Substitutions in a minibinder against Glaciimonas thioredoxin

The binder covers the surface of Glaciimonas thioredoxin around its Trp-Cys-Gly-Pro-Cys active site, together with neighbouring loops and a short stretch of strand. It is a helical minibinder of 82 residues. Every structure and every conclusion about binding here is computed, and none is measured.

Target sequence: MSALPDLKADAVADFTSNTSGFSLIDFWAPWCGPCIAQTPTLDTLSSEFKGQVRMAKVNIDDAAELAQTHGIRGVPTLILFEDGKPVSQKVGLQSKSSLHAWLTDAVSQH

Starting binder sequence: SEEYERALRKRVRKILRVAKKQKSKEEMVAALRKFANEYGGERFAREFVEQVLEVGLDNEDAVVRILERIQMKYYGANAQNQ

In the starting model, the binder's helix 1 lies against target P30 and W31. A binder loop carrying Y39, G40 and G41 runs past target W31, I60 and R73, and the binder's helix 4 reaches from target W31 and P34 across to V91, G92 and L93. All substitutions are in the binder, and each design is built on the best design so far, initially the starting sequence.

The first design makes A7E and L8V in helix 1, where A7 rests on target P30 and L8 grazes target W31. The predicted effect on binding, judged against the starting design, is about neutral. E7 keeps the P30 contact and V8 sits against W31, while binder Y75 loses its hydrogen bond to the backbone of target R73. Small gains and losses may cancel, and the pair is not kept.

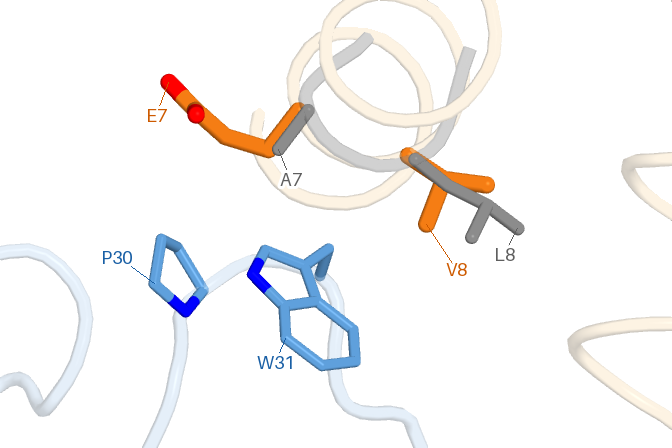
A7E and L8V beside target P30 and W31, with old side chains gray, new ones orange and target residues blue. Only one of the repeated predictions is pictured each time, with dashes for its possible hydrogen bonds; a bond that most other predictions lack is treated as absent in the text.

Next come A7T, R11V and Q82V. A7 touches target P30, R11 lies against target W31 and forms a salt bridge with target D61, and Q82, at the chain's end, has no lasting contact. On this prediction, the three would make binding weaker. The model cannot place the binder reliably, so new contacts are unknown. Valine has neither the reach nor the charge for that salt bridge, which may contribute.

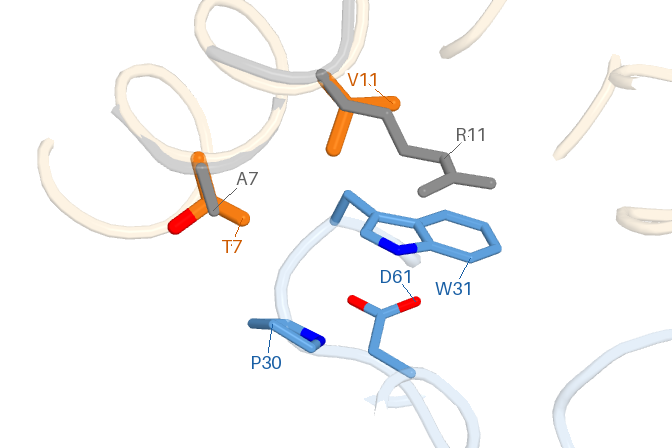
A7T and R11V laid onto the earlier pose, with target P30, W31 and D61.

L8Q, R11K and M72A alter the light touch of L8 on target W31, the contacts of R11 with target W31 and D61, and the contact of helix 4's M72 with target P34. The expected effect on affinity is detrimental, and no dependable pose emerges. Lysine preserves the charge, but the other two substitutions remove nonpolar surface, plausibly a cost beside tryptophan and proline rings.

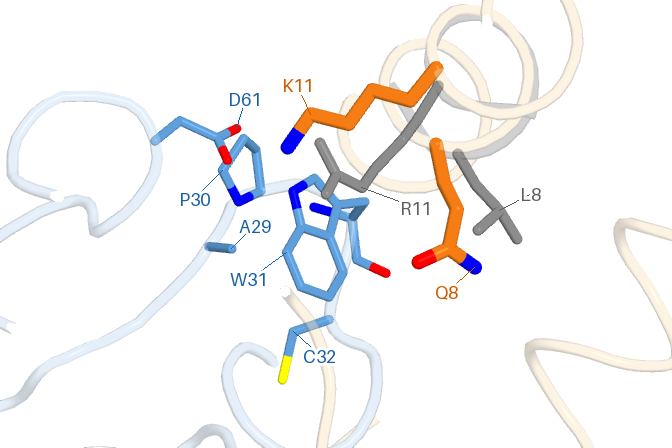
R11K and L8Q laid onto the earlier pose, with target A29, P30, W31, C32 and D61.

L8W comes with A79V. L8 is at the edge of target W31, and A79, in the binder's tail, brushes target L93. The effect on binding, judged against the best design so far, is a predicted reduction. The binder's position becomes uncertain. Tryptophan may be too bulky here, though its effect cannot be separated from the valine's.

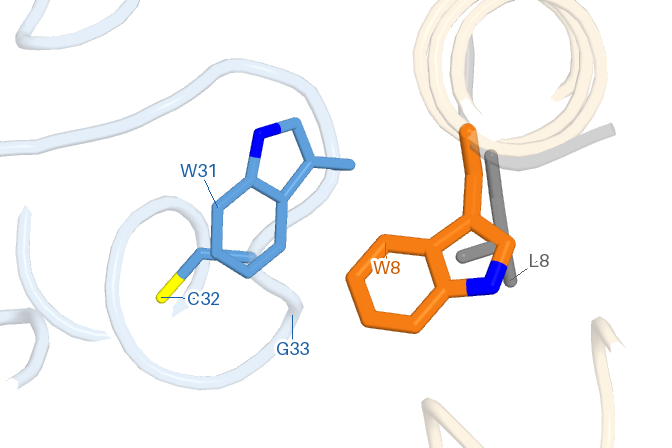
L8W near target W31, C32 and G33.

R11F and Q71A replace two residues that touch target W31. R11 also pairs with target D61, and Q71, in helix 4, hydrogen-bonds to the backbone of target W31 and G33. The calculation suggests weaker binding, with no clear docking arrangement. Neither new side chain can form hydrogen bonds, so the loss of polar anchors is a reasonable suspect.

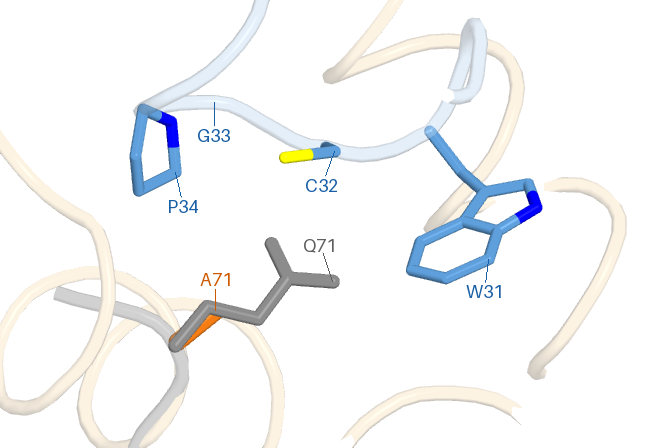
Q71A laid onto the earlier pose, with target W31, C32, G33 and P34.

A7R and A77N change the alanine on target P30 and a tail alanine that skims target L93. The computed effect on affinity is detrimental, and the pose is unresolved. Both put polar groups beside nonpolar target residues, but glutamate was tolerated at position 7 alongside L8V, so polarity there is an insufficient explanation.

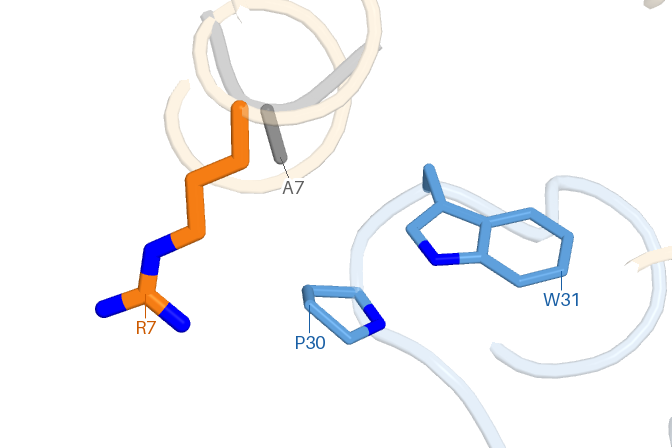
A7R laid onto the earlier pose, with target P30 and W31.

Y4I, Y39W and Q71R change three neighbours of target W31. Y4, in helix 1, also covers target C32 and G33, Y39 reaches target I60, and Q71 bonds to the active-site backbone. The modelled effect on binding is a reduction, and the complex is too uncertain to read. Shrinking one side chain while enlarging two may spoil the fit around the tryptophan.

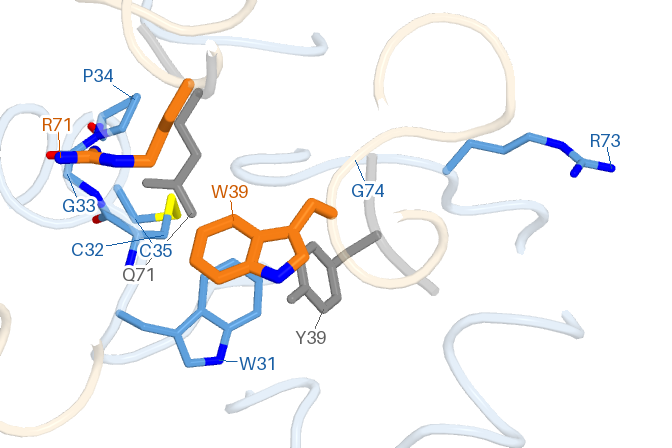
Y39W and Q71R laid onto the earlier pose, with target W31 to C35, R73 and G74.

Another design makes Y4W, Y39F and G76A. Both tyrosines contact target W31, and G76, just past helix 4, lies lightly against target P34 and L93. On this prediction, they would make binding weaker. No trustworthy pose remains to explain why. Although the substitutions look conservative, keeping rings at positions 4 and 39 is not enough in this combination.

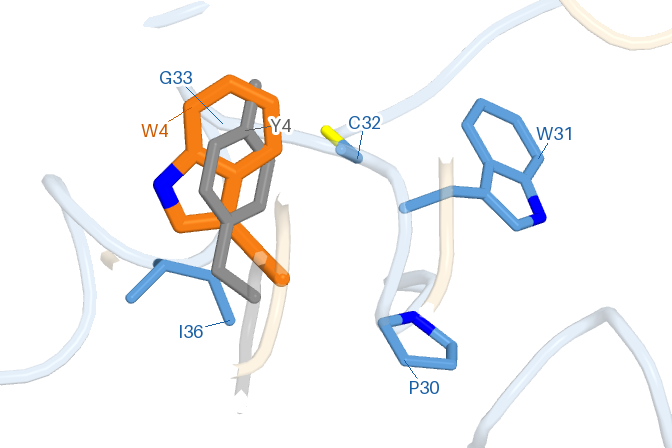
Y4W beside target P30, W31, C32, G33 and I36.

L8V, R11I and G40D involve the two helix 1 residues beside target W31 and the loop glycine whose backbone hydrogen-bonds to that of target R73. The expected effect on affinity is detrimental, with no settled placement. L8V was tolerated alongside A7E, so suspicion falls more on losing the arginine or on putting aspartate into the loop.

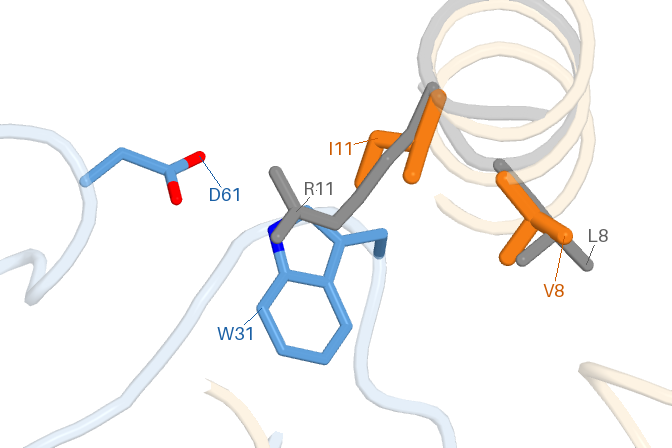
R11I and L8V laid onto the earlier pose, with target W31 and D61.

Q71L and A79L replace the glutamine bonded to the backbone of target W31 and G33, and the alanine near target L93. The predicted effect on binding, against what is still the starting design, is a reduction. The pose is again doubtful. Leucine is close to glutamine in size but has no amide, so it would probably leave the target's backbone groups without a partner.

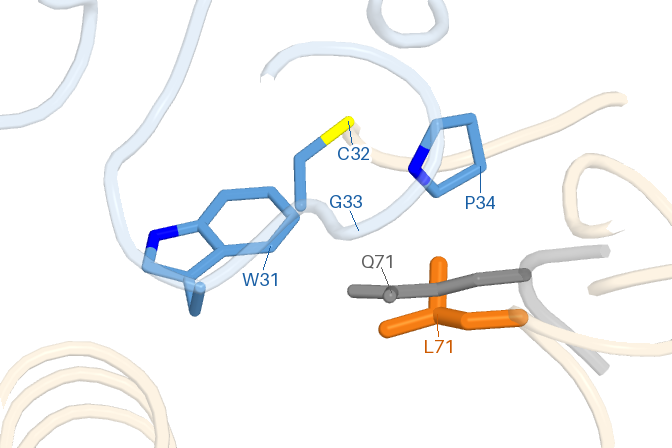
Q71L beside target W31, C32, G33 and P34.

G40A is paired with Y75F. G40 makes its backbone bond with target R73. Y75, in helix 4, lies across target P34, G74, V75, V91 and G92, and hydrogen-bonds to the backbone of target R73 and L93. On this prediction, the pair would make binding stronger. F75 keeps the ring contacts and the backbone bond to L93 but gives up the bond to R73. A40 only grazes R73, and binder Y39 gains a hydrogen bond to the backbone of target I60. Alanine may stiffen the loop, though neither substitution is tested alone. Both are carried forward.

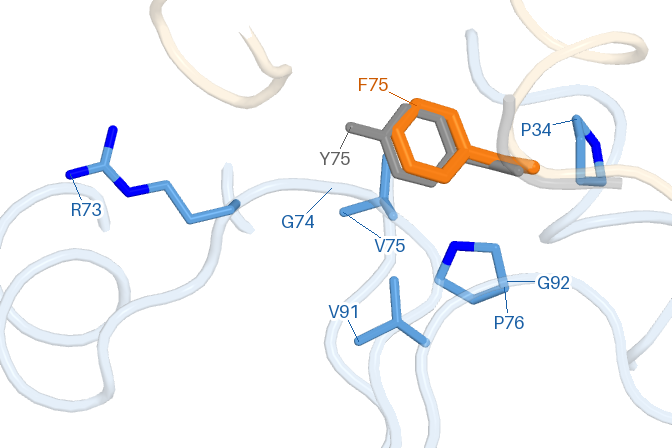
Y75F among target P34, R73, G74, V75, P76, V91 and G92.

On this new background come R11I and G76L. R11 now touches target W31 without the salt bridge, and G76 remains at the fringe of target P34 and L93. The computed effect on affinity is strongly detrimental, and the model finds no reliable arrangement. Leucine may crowd the end of helix 4, or branched isoleucine may fit poorly against W31.

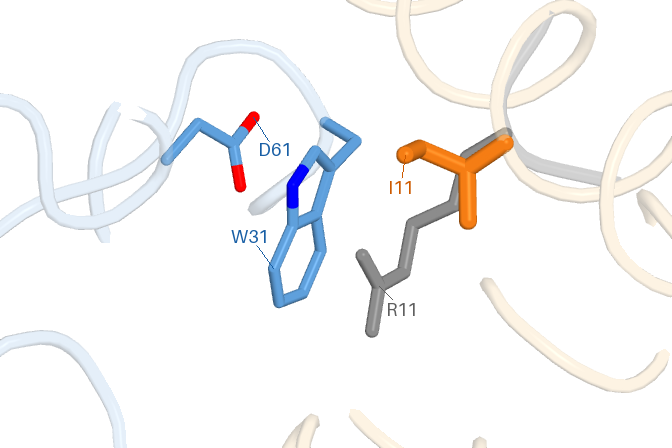
R11I laid onto the earlier pose, with target W31 and D61.

R11A and Q80N shorten the arginine on target W31 and a tail glutamine that brushes target L93 and Q94. The effect on binding, judged against the best design so far, is a predicted reduction. A11 still touches W31, N80 makes no lasting contact, and binder Y39 loses its bond to target I60. Arginine's long aliphatic stem may cover the tryptophan better than a methyl group does.

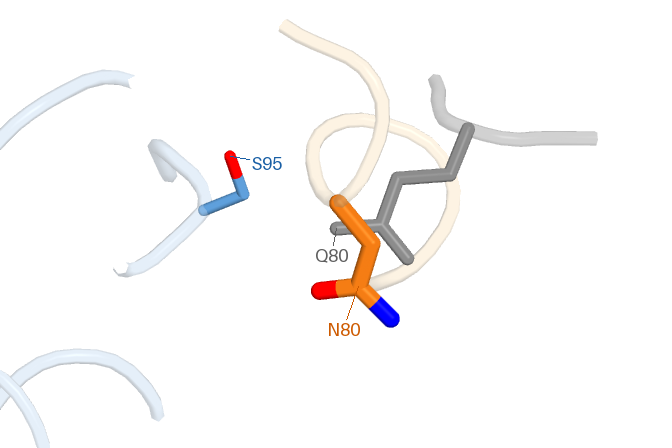
Q80N near target S95, with the earlier binder laid onto the new pose.

The next substitutions are L67F and A77P. L67, in helix 4, does not consistently reach the target, and A77 only skims target L93. The calculation suggests stronger binding. F67 now meets target W31, and P77 rests against L93. Binder A40 regains the backbone bond with target R73, and binder Q71 adds contact with target C32, while the hydrogen bonds from Q71 to target W31 and from binder Y39 to target I60 disappear. Added nonpolar contact at both sites probably outweighs these losses. Both substitutions are kept.

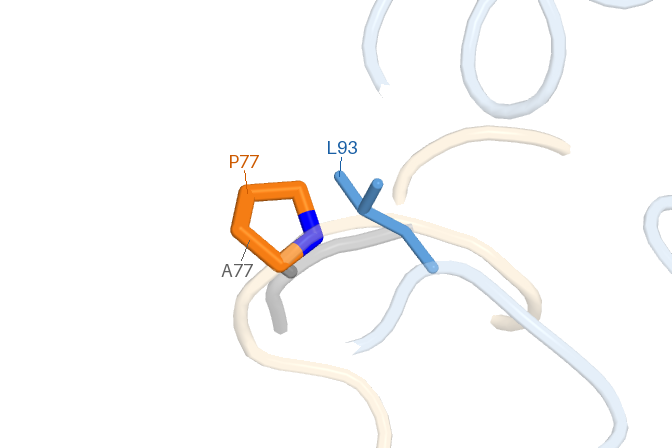
A77P beside target L93.

F35K, R65E and F75Y follow. F35 in helix 2 and R65 in helix 4 make no regular target contact, while F75 lies on target P34, G74, V91 and G92 and shares a backbone bond with target L93. The expected effect on affinity is beneficial. K35 and E65 stay off the interface, and the restored tyrosine keeps those contacts and adds target V75. So small a change does not clearly explain the gain, which could also arise within the binder's own fold. All three are carried forward.

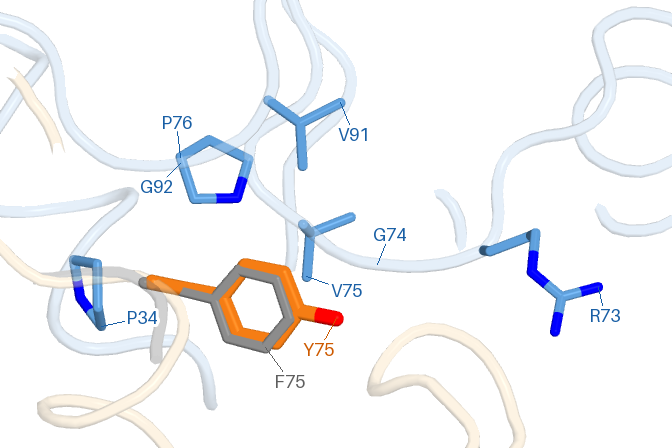
F75Y among target P34, R73, G74, V75, P76, V91 and G92.

N37P and G41D both sit near target R73. N37, in helix 2, grazes it, and G41 forms a backbone hydrogen bond with it. The modelled effect on binding is a reduction. P37 lightly touches target I72 and R73, and D41 loses the backbone bond without forming a salt bridge. Binder R33 comes close to the like-charged R73. Binder Y39 loses the contact with target A67 and the backbone bond with target V75 that it has in the best design so far, and binder Q71 leaves target C32. The loop appears to have been pushed out of position.

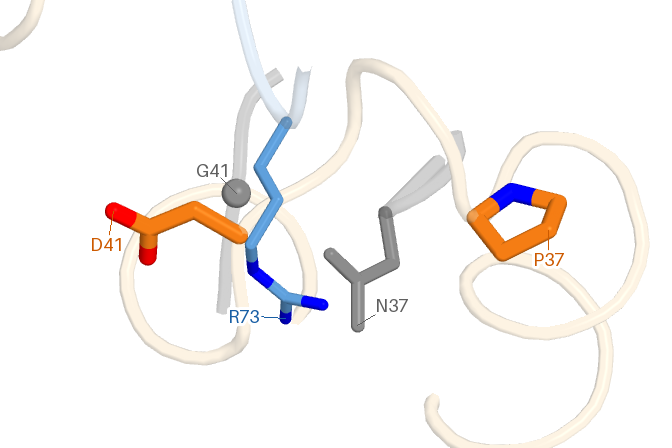
N37P and G41D near target R73, with the earlier binder laid onto the new pose.

N37P is then combined with A62G, changing the asparagine beside target R73 and a helix 4 alanine away from the interface. On this prediction, they would make binding much weaker. P37 still grazes R73, G62 stays clear of the target, and binder Y39 gains a backbone bond with target G74. These contacts do not explain the drop, but proline and glycine both tend to destabilize helices.

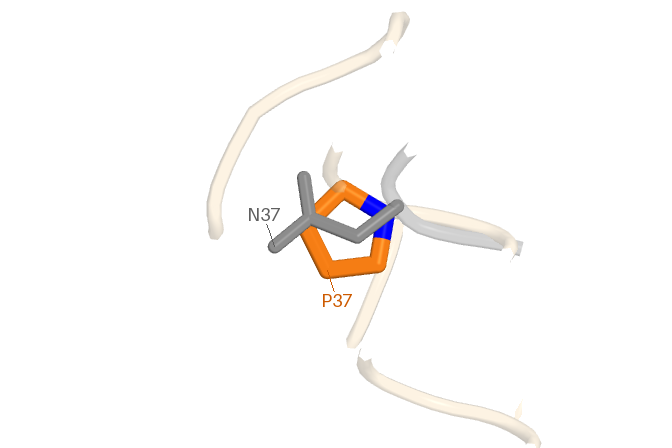
N37P, with no target residue close enough to be drawn.

A7V, Y39W and Q71R come next. A7 now touches target P30 and W31. Y39 contacts target W31, I60 and A67 and bonds to the backbone of V75, while Q71 lies against target C32 and P34 and bonds to the backbone of G33. The computed effect on affinity is strongly detrimental, with no credible pose. Y39W and Q71R also appeared together in an earlier unfavorable design, suggesting that at least one is too large for its site.

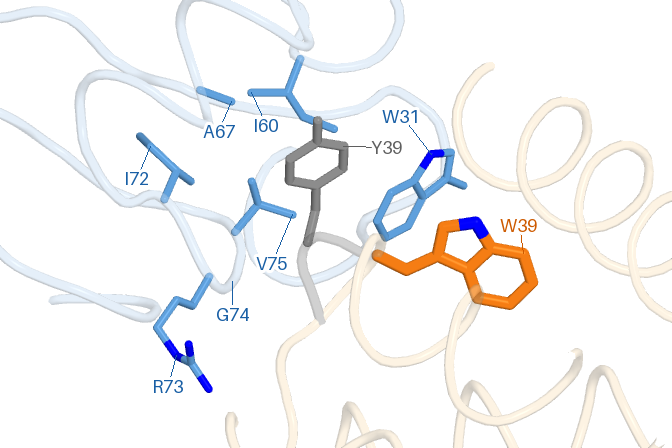
Y39W laid onto the earlier pose, with target W31, I60, A67 and I72 to V75.

N37P and M72E change the asparagine near target R73 and the methionine resting on target P34. The effect on binding, judged against the best design so far, is a large predicted reduction. P37 has no persistent target contact, E72 keeps only a slight touch on P34, and binder Y39 loses its backbone bond with target V75. A carboxylate is probably a poor partner for the proline ring, and N37P, unfavorable in every pairing, may share the responsibility.

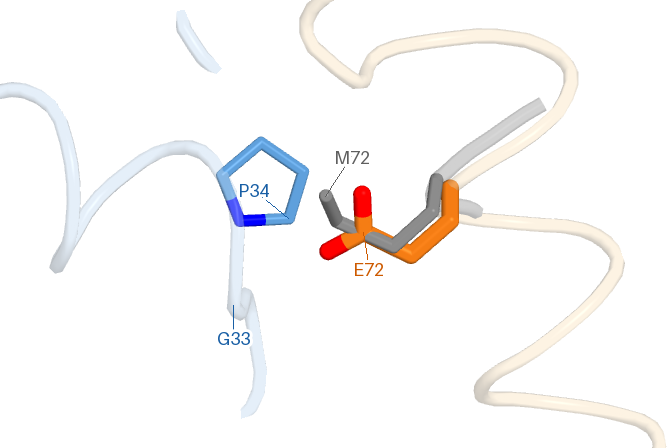
M72E beside target G33 and P34.

The best design overall is the one produced by F35K, R65E and F75Y. It differs from the start by F35K, G40A, R65E, L67F and A77P, with tyrosine back at position 75. Its predicted binding is far better than the starting design's, and its interface is modelled with confidence.

Final binder sequence: SEEYERALRKRVRKILRVAKKQKSKEEMVAALRKKANEYAGERFAREFVEQVLEVGLDNEDAVVEIFERIQMKYYGPNAQNQ

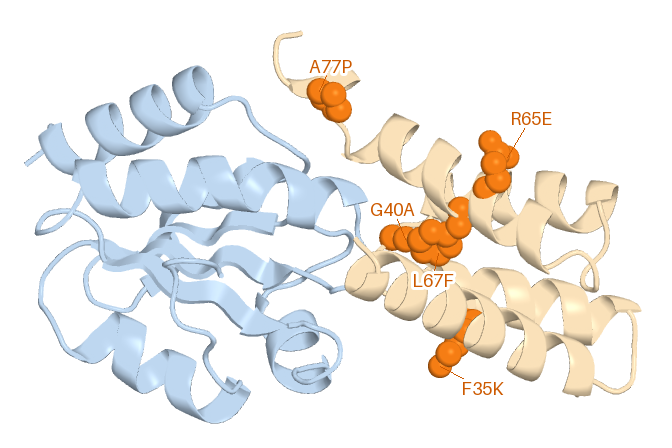
The whole final complex, with the target pale blue, the binder pale orange and side chains that differ from the start as orange spheres.

The predictions favor a binder that surrounds target W31 with aromatic and aliphatic surface, supplied here by Y4, A7, L8, R11, Y39 and F67. Along helix 4, they favor a glutamine at 71 to hydrogen-bond to the backbone of target G33, a nonpolar methionine at 72 against target P34, and an aromatic ring at 75, tyrosine or phenylalanine, across target P34, G74, V91 and G92. Just beyond, a proline at 77 suits target L93. In the binder's loop, they favor tyrosine at 39 and small residues at 40 and 41, whose backbones pair with those of target V75 and R73.

The predictions discourage replacing binder Y4, R11, Y39, Q71 or M72, adding bulk at G76, putting aspartate at 40 or 41 despite the nearby target arginine, and introducing helix breakers at 37 or 62. Because every design changes several residues at once, these preferences are inferred from combinations and remain uncertain for any single position.